Editing a nanobody against a ChsH2 OB-fold protein

The target is a ChsH2 C-terminal OB-fold domain-containing protein from Burkholderiales, possibly one domain of a larger chain. The site lies mainly on its β-strands, with neighbouring loops and a helix at the edge. The binder is a 118-residue nanobody, numbered sequentially rather than by an antibody scheme. All structures and outcomes here are computed, and no binding was measured.

Target sequence: MSLNTIAAGASPLALFRDYLQRGELAYQFDAASGQPVFFPRVIAPGTGNAVEWRVSGGKGTVHAATVISPRGEPPYNVVLVDMDEGFRLMSRVEEVPADAVRIGMRVRSRVHPLGDGAAPYVVFVPEAT

Starting nanobody: EVQLQESGGGLVQAGGSLRLSCAASGSISSDDFMGWYRQAPGKQREVVAVINRDGNTLYVDSVKGRFTISRDNAKNTVYLQMNSLKPEDTAVYYCNVAFGFLLEPDEWGKGTLVTVSS

Folding the sequences together gives this model.
């Protein structure tokens, strides 16, 4: 079954975060068009398109990158990542110097565990090979 | 809650320029990016460019060097200057927040249509 069993009325964001709680990066798939859907959409329900939840393999390629240098804090990067499943998301790459991220770099997703009341979130690290 | 209104679209010849505007009402977090997105016929909506309050920007490859995103924090307004327009830039353009590392919002405006004729 591709649909989440969470009760009717749960927002797509709540469903996505439930997958993250389990360490999974989920996306939606429109079987009628054969295309992934990201971010999770409210507009899909009731449109006649079947939307299935799927779990990404977590592999992707950096499409765009920039470095942010906040005053008084270490720099960090912000990236757009093209996931192998055909959807794109905005995140950052960790475990490298902020300015070492390159367009075309292969990355894999990592879900940061829940902190003190904070929602889990997805970042990327360089692929091991 | 943020309400966003896009304007500035129109019909333009290839090689031409347009400037899109996005007026925001409500509060935008200092850590959030604002973004321009577009949806071409038969395609899903895609990000084009994002900008944070400090002016840091990120562009998709297909528009880098041709489009410039900017913002006026005092007016709560984000702009997209589009130069050297190509027919493949034809789309409905939307603005919205881009929440941190993770999420687009659920709610979208009507957008503004840009048509680039060859």
């Amino acid at each position: 079954m591709s649909l989440n069993t969470i009760a009717a009325g749960a927002s797509p964001l709540a469903l996505f975060r439930d997958y993250l709680q389990r360490g999974e990066l989920a996306y939606q798939f429109d079987a009628a068009s054969g295309q992934p859907v990201f971010f999770p959409r409210v507009i899909a329900p009731g449109t006649g398109n079947a939307v299935e939840w799927r779990v990404s393999g977590g592999k992707g390629t950096v499409h765009a990158a920039t470095v942010i240098s906040p005053r008084g804090e270490p720099p960090y990067n912000v990236v757009l990542v093209d996931m192998d499943e055909g959807f794109r998301l905005m995140s950052r790459v960790e475990e490298v110097p902020a300015d070492a991220v390159r367009i075309g770099m292969r990355v894999r997703s990592r879900v940061h565990p829940l902190g003190d009341g904070a929602a889990p979130y997805v970042v990327f690290v360089p692929e091991a090979t | 809650e943020v309400q966003l209104q896009e304007s500035g679209g129109g019909l333009v010849q290839a090689g031409g320029s347009l400037r899109l505007s996005c007026a925001a009402s409500g509060s935008i977090s200092s850590d959030d990016f604002m973004g321009w997105y577009r949806q071409a016929p038969g395609k899903q909506r895609e990000v084009v460019a994002v900008i944070n309050r400090d002016g840091n920007t990120l562009y998709v490859d297909s528009v880098k060097g041709r489009f410039t995103i900017s913002r006026d924090n005092a007016k709560n307004t984000v702009y997209l200057q589009m130069n050297s327009l190509k027919p493949e830039d034809t789309a409905v353009y939307y603005c919205n927040v881009a929440f941190g590392f993770l999420l687009e919002p659920d709610e979208w405006g009507k957008g503004t249509l840009v048509t680039v004729s060859s």

Each mutant is made from, and compared with, the best design so far. Edits always concern the binder, and the residues they touch belong to the target.

1. Tyr59→Asn + Phe101→Trp + Leu103→Arg. In CDR2, Tyr59 grazes target Ala64. In CDR3, Phe101 rests on target Arg92, and Leu103 on the helix residues Leu13 and Phe16. The prediction places this mutant below the starting design, which stays. Asn59 still grazes Ala64 and Trp101 reaches Met90, Ser91 and Tyr121, but Arg103 finds no steady partner. Losing leucine's nonpolar contacts may outweigh anything tryptophan adds.

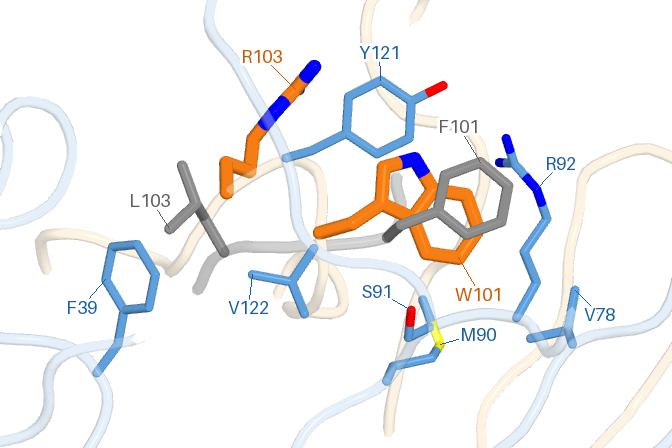
Phe101→Trp + Leu103→Arg near target Met90, Ser91, Arg92 and Tyr121, with old side chains gray, new ones orange and target residues blue. Here and below, any dashes link polar atoms that lie close in one sampled model; a bond that most other predictions lack is treated as absent in the text.

2. Phe33→Trp + Leu102→His. Phe33, in CDR1, lies against target Val78 and Met90, while Leu102, in CDR3, meets Val122. In summary, the model sees an improvement, and both edits are carried forward. Trp33 keeps both partners and adds Ile68, whereas His102 has no stable contact in this model. The larger ring may cover more nonpolar surface, though neither edit is tested separately.

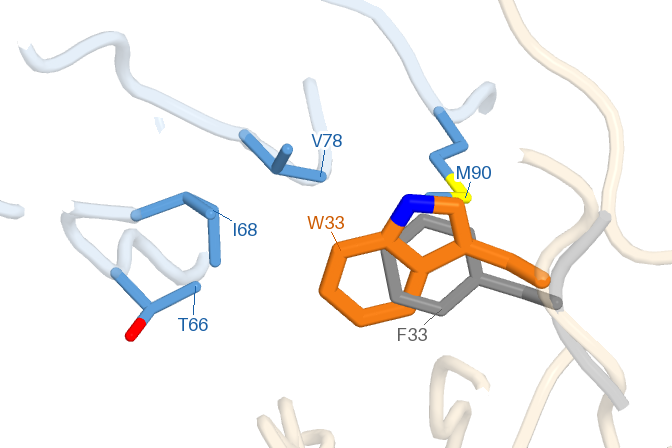
Phe33→Trp beside target Ile68, Val78 and Met90.

3. Trp33→Lys + Tyr59→Gln. Trp33 covers target Ile68, Val78 and Met90, and Tyr59 only brushes Ala64. The computed call is far worse, and mutant 2 stays. The model cannot place this binder reliably. A charged lysine on three hydrophobic side chains is the likelier cause, since burying a charge means stripping away its water.

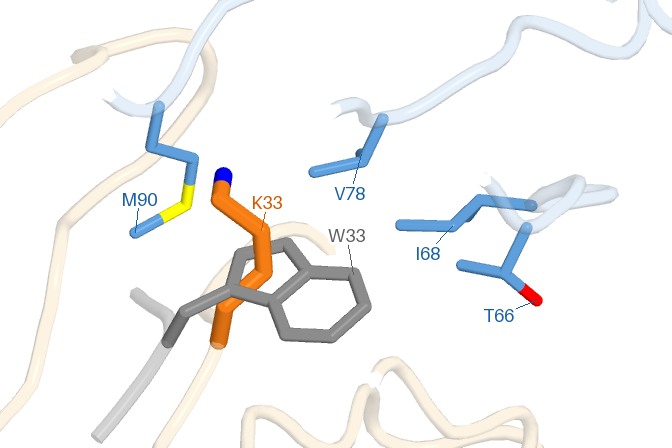
Trp33→Lys beside target Ile68, Val78 and Met90.

4. Gly100→Pro + Phe101→Leu. In CDR3, Gly100 skims target Met90 and Ser91, while Phe101 now lies on Ser91, Arg92 and Tyr121. Taken as a whole, the mutant is predicted to bind more tightly, and it becomes the best design so far. Pro100 presses on Val78 and makes a backbone-to-backbone hydrogen bond with Ser91, while Leu101 keeps Arg92 and Tyr121. The binder's framework Gln44 gains target Pro45 and a hydrogen bond to the Phe38 backbone. Proline may stiffen the loop in a shape that suits the strand.

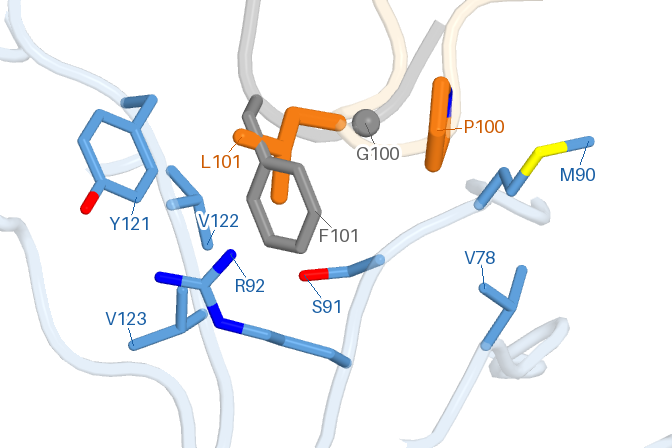
Gly100→Pro + Phe101→Leu near target Val78, Ser91, Arg92 and Tyr121.

5. Leu58→Lys + Tyr59→Ser. Leu58, in CDR2, nestles among target Ala64, Ala65, Thr66, Val78, Val79 and Leu80, while Tyr59 just reaches Ala64. The model puts the mutant far below the best design so far, and it is dropped. No dependable binding position emerges, probably because this largely nonpolar patch offers nothing to balance lysine's charge.

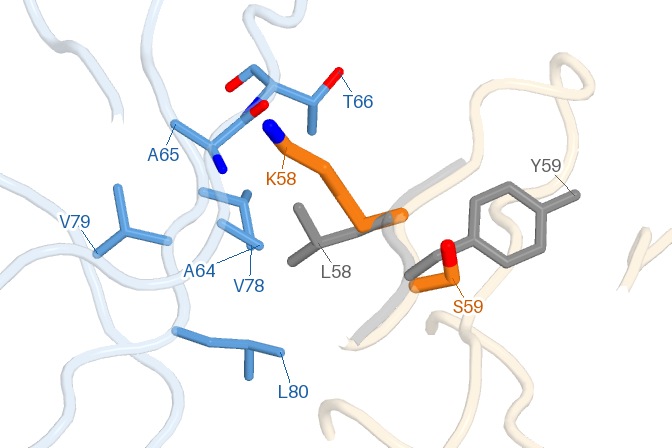
Leu58→Lys + Tyr59→Ser, laid onto the earlier pose, near target Ala64, Thr66, Val78 and Leu80.

6. Asn52→Asp + Leu58→Trp. Asn52, also in CDR2, brushes target Ile68, and Leu58 occupies the same patch. The predicted result is a large setback, so mutant 4 stays. The placement is again uncertain. Tryptophan is hydrophobic but may be too bulky here, and aspartate's charge near Ile68 could add to the cost.

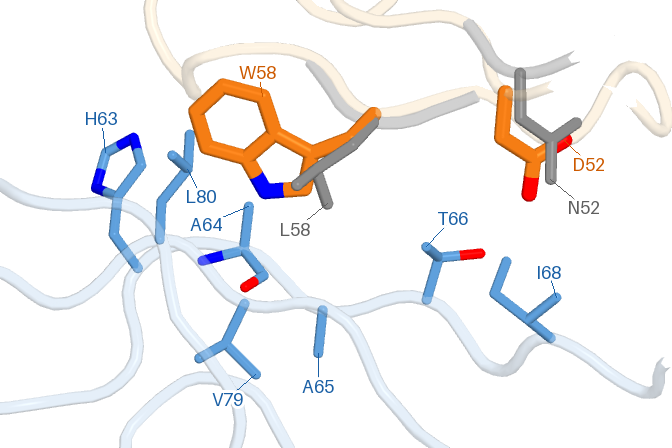
Asn52→Asp + Leu58→Trp, laid onto the earlier pose, near target Thr66, Ile68 and Leu80.

7. Val50→Asn + Phe99→Ile. Val50, in CDR2, sits against target Met90, which Phe99 in CDR3 touches lightly. The model's call is worse, and neither edit is kept. Asn50 still meets Met90, but Ile99 has no steady contact. Binder Gln44 trades target Pro36, Phe38 and Pro45 for a hydrogen bond to the Gly86 backbone, and binder Val47 gains Arg88. A polar amide may suit methionine poorly, and the framework appears to shift.

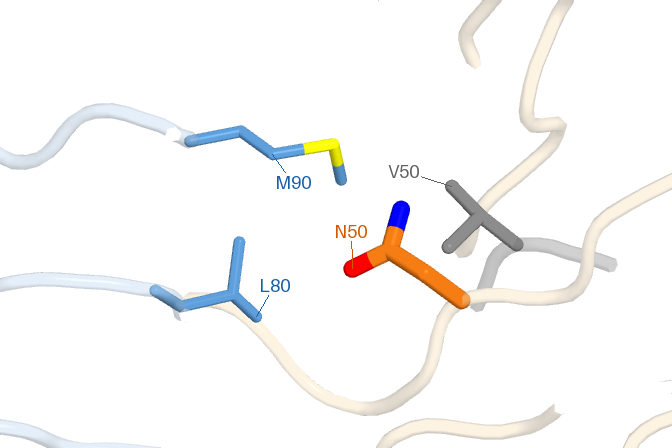
Val50→Asn beside target Leu80 and Met90.

8. Leu58→Val + Tyr59→Met + His102→Phe. Leu58 fills its patch and Tyr59 skims target Ala64. In the best design so far, His102 has settled against target Phe16, Leu89, Tyr121 and Val122, with a backbone hydrogen bond to Met90. Taken together, the edits are expected to weaken binding and are discarded. Val58 retains only Thr66, Val78 and Leu80, Met59 brushes Ala64 and Leu80, and Phe102 merely grazes Ala119. Valine seems too short, and phenylalanine fails to take histidine's place.

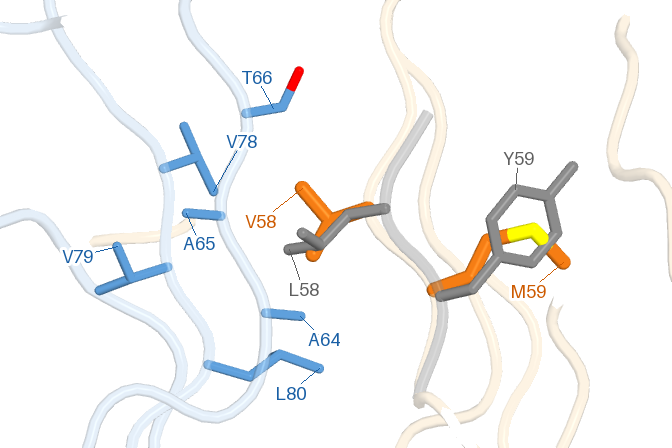
Leu58→Val + Tyr59→Met near target Ala64, Thr66, Val78 and Leu80.

9. Thr57→Lys + Leu58→Gly + Pro100→Leu. Thr57, in CDR2, lightly touches target Thr66, Leu58 fills its patch, and Pro100 holds Val78 and Ser91. The prediction ranks this mutant far below mutant 4, which stays. It has no trustworthy pose. Glycine would leave the patch empty, and removing proline may also loosen CDR3.

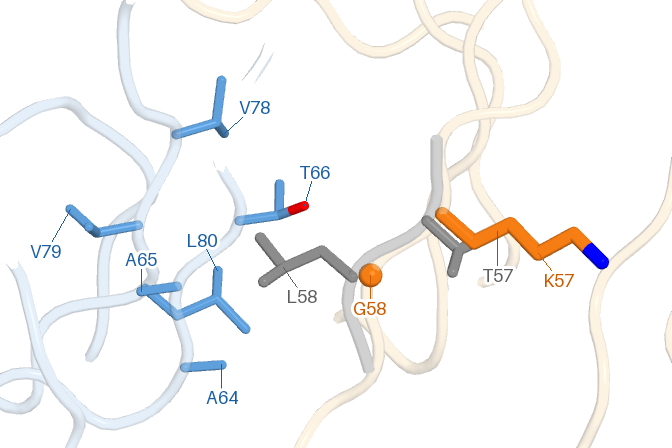
Thr57→Lys + Leu58→Gly, laid onto the earlier pose, near target Ala64, Thr66 and Leu80.

10. Trp33→Phe + Leu58→Met + Ala98→Val. Trp33 now rests on target Ile68 and Val78, Leu58 is in its patch, and Ala98 in CDR3 has no steady partner. The computed outcome is an improvement, and all three edits are carried forward. Phe33 and Met58 keep their predecessors' contacts. Val98 reaches Met90 as binder Val50 lets go of it, and binder His102 adds target Phe38. The new nonpolar packing may help, but no edit can be credited alone.

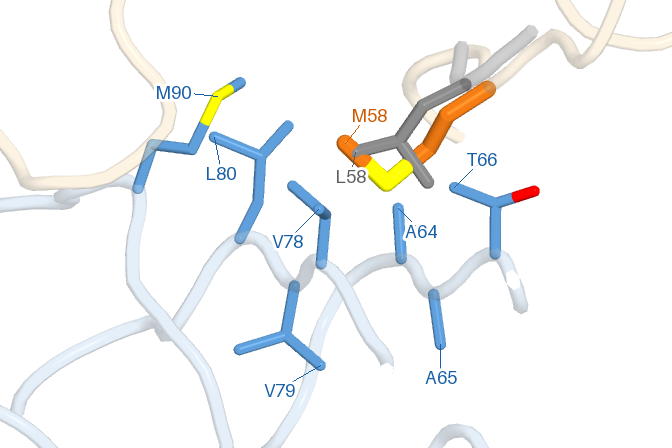
Leu58→Met among target Ala64, Ala65, Thr66, Val78, Val79 and Leu80.

11. Leu101→Glu + Glu104→Leu. Leu101 lies on target Ser91 and Tyr121. Glu104, in CDR3, leans on Phe39 and forms a salt bridge with Arg41. The predicted call is far worse, so mutant 10 stays. Glu101 keeps only Tyr121, and Leu104 keeps Phe39 but cannot pair with arginine. Binder Pro100 loses Val78, and His102 loses Phe16 and Phe38, although Phe33 gains Met90. Moving the charge away from its partner probably unsettles the loop.

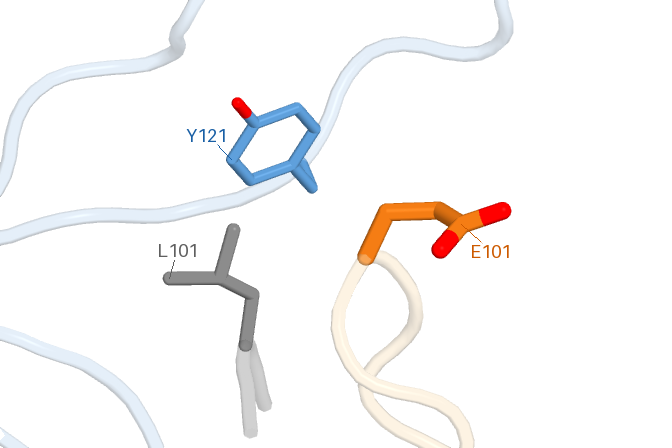
Leu101→Glu beside target Tyr121, with the old binder laid onto the new pose.

12. Met58→Arg + Leu101→Thr. Met58 spans the patch from target Ala64 to Leu80, and Leu101 contacts Ser91 and Tyr121. As a whole, the mutant is predicted to bind much less tightly and is set aside. The model finds no convincing placement. As with lysine, a charge at position 58 is the likely problem, though the smaller, polar Thr101 may contribute.

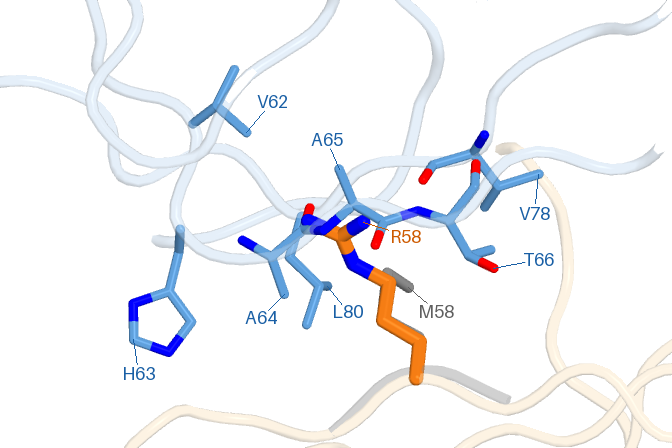
Met58→Arg, laid onto the earlier pose, near target His63, Ala64, Thr66 and Leu80.

13. Phe33→Ile + Thr57→Lys + Leu101→Ile. Phe33 covers target Ile68 and Val78, Thr57 makes a backbone hydrogen bond to Thr66, and Leu101 meets Ser91 and Tyr121. The model places the mutant far below the best design so far, which stays. Lys57 keeps its bond, but Ile33 only grazes Val78 and Ile101 retains just Tyr121. Binder Asn52 gains Ile68, while Pro100 loses its bond to Ser91. Both isoleucines are nonpolar, so shape may be the issue.

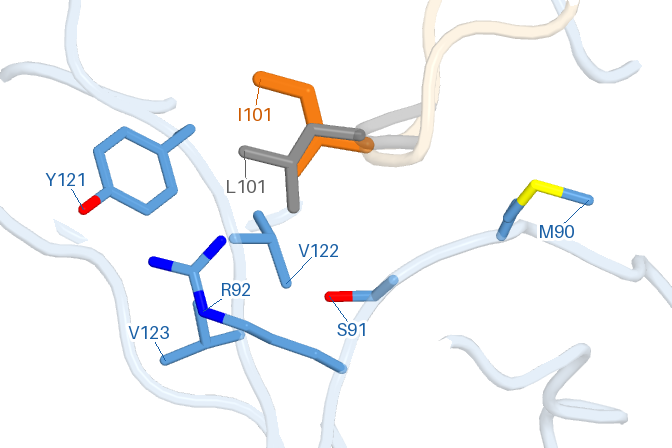
Leu101→Ile near target Ser91, Arg92 and Tyr121.

14. Phe99→Glu + Glu104→Val. Phe99 skims target Met90, and Glu104 engages Phe39 and Arg41. The prediction amounts to a setback, and both edits are dropped. Glu99 still skims Met90, and Val104 keeps Phe39 without the salt bridge. Binder Tyr37 and Val50 gain contacts, but Phe33, Gln44 and Thr57 lose some. Both mutants lacking Glu104 fare worse, which suggests that its charge matters.

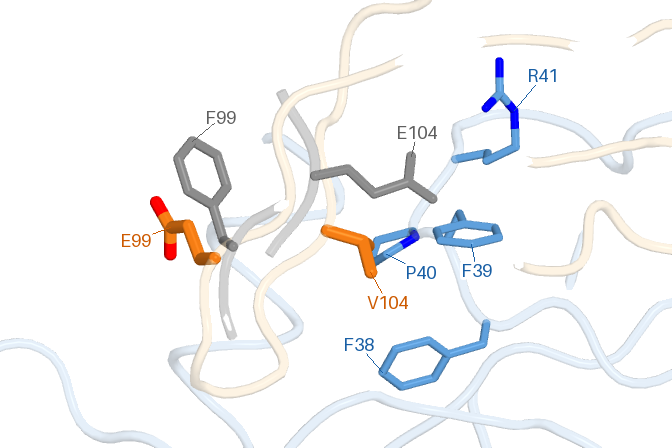
Phe99→Glu + Glu104→Val near target Phe38, Phe39 and Arg41.

15. Pro100→Met + Leu101→Tyr. Pro100 touches target Val78 and bonds to the Ser91 backbone, while Leu101 rests on Ser91 and Tyr121. The computed call is worse, and mutant 10 stays. Met100 spreads over Val78, Met90, Ser91 and Arg92, and Tyr101 keeps leucine's partners while hydrogen-bonding to Arg92 and the Met90 backbone. However, position 100 loses its backbone bond, and binder His102 loses its bonds to Met90 and Val122. The added contacts apparently do not repay that rearrangement.

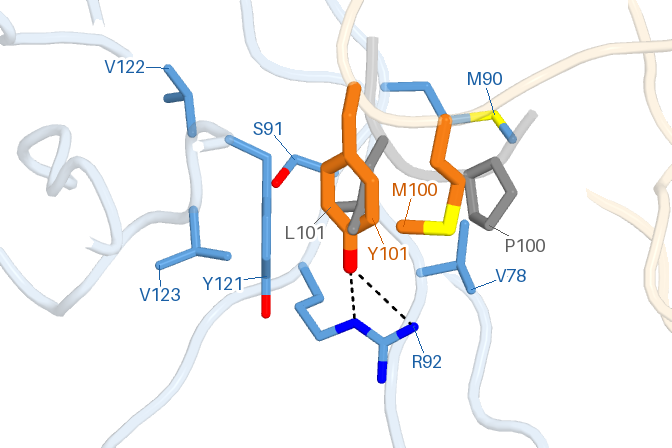
Pro100→Met + Leu101→Tyr near target Met90, Ser91, Arg92 and Tyr121.

16. Thr57→Asn + Met58→Leu. Thr57 bonds through its backbone to target Thr66, and Met58 fills its patch. Taken as a whole, the mutant is predicted to bind about as tightly, and mutant 10 is retained. Asn57 preserves the bond, and Leu58 keeps every partner except Val79. Leucine and methionine seem nearly interchangeable here.

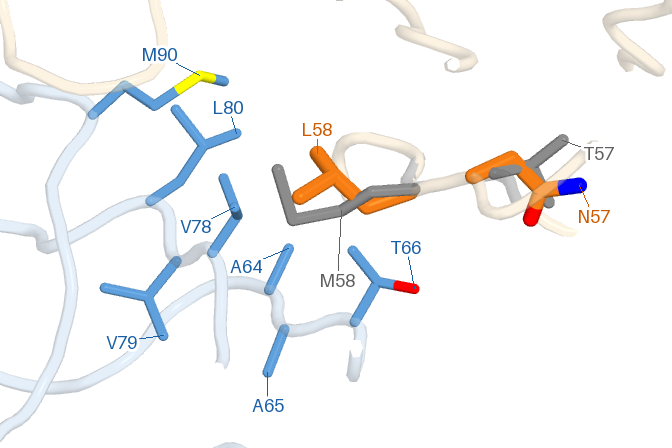
Thr57→Asn + Met58→Leu near target Thr66, Val78, Val79 and Leu80.

The best design overall is mutant 10, which has a confidently modelled interface and is predicted to be far better than the start. It carries Leu58→Met + Ala98→Val + Gly100→Pro + Phe101→Leu + Leu102→His.

Final nanobody: EVQLQESGGGLVQAGGSLRLSCAASGSISSDDFMGWYRQAPGKQREVVAVINRDGNTMYVDSVKGRFTISRDNAKNTVYLQMNSLKPEDTAVYYCNVVFPLHLEPDEWGKGTLVTVSS

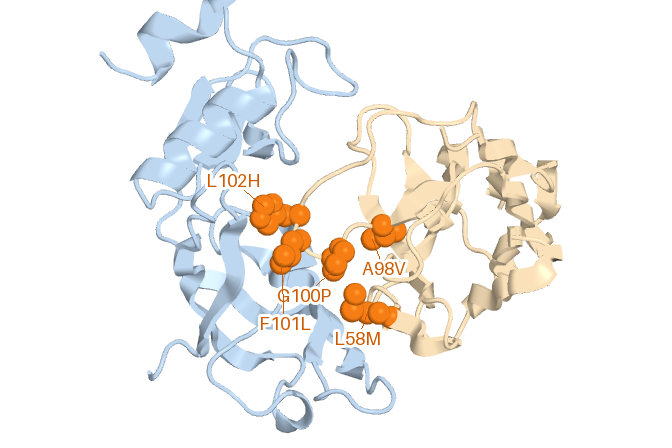
The final complex, with the target pale blue, the binder pale orange and the side chains that differ from the start as orange spheres.

Because every mutant combines edits, preferences at single positions are inferences. The predictions favor leucine or methionine at binder position 58, filling the patch around target Ala64, Thr66, Val78 and Leu80, and an aromatic ring at 33 over target Ile68 and Val78. In CDR3 they favor Val98 against target Met90, Pro100 paired with the Ser91 backbone, Leu101 on Tyr121, His102 between Phe16 and Val122, and Glu104 opposite Arg41. They disfavor charges at 33, 58 and 101, very small or bulky residues at 58, and larger CDR3 side chains that add contacts at the expense of the loop's existing hydrogen bonds.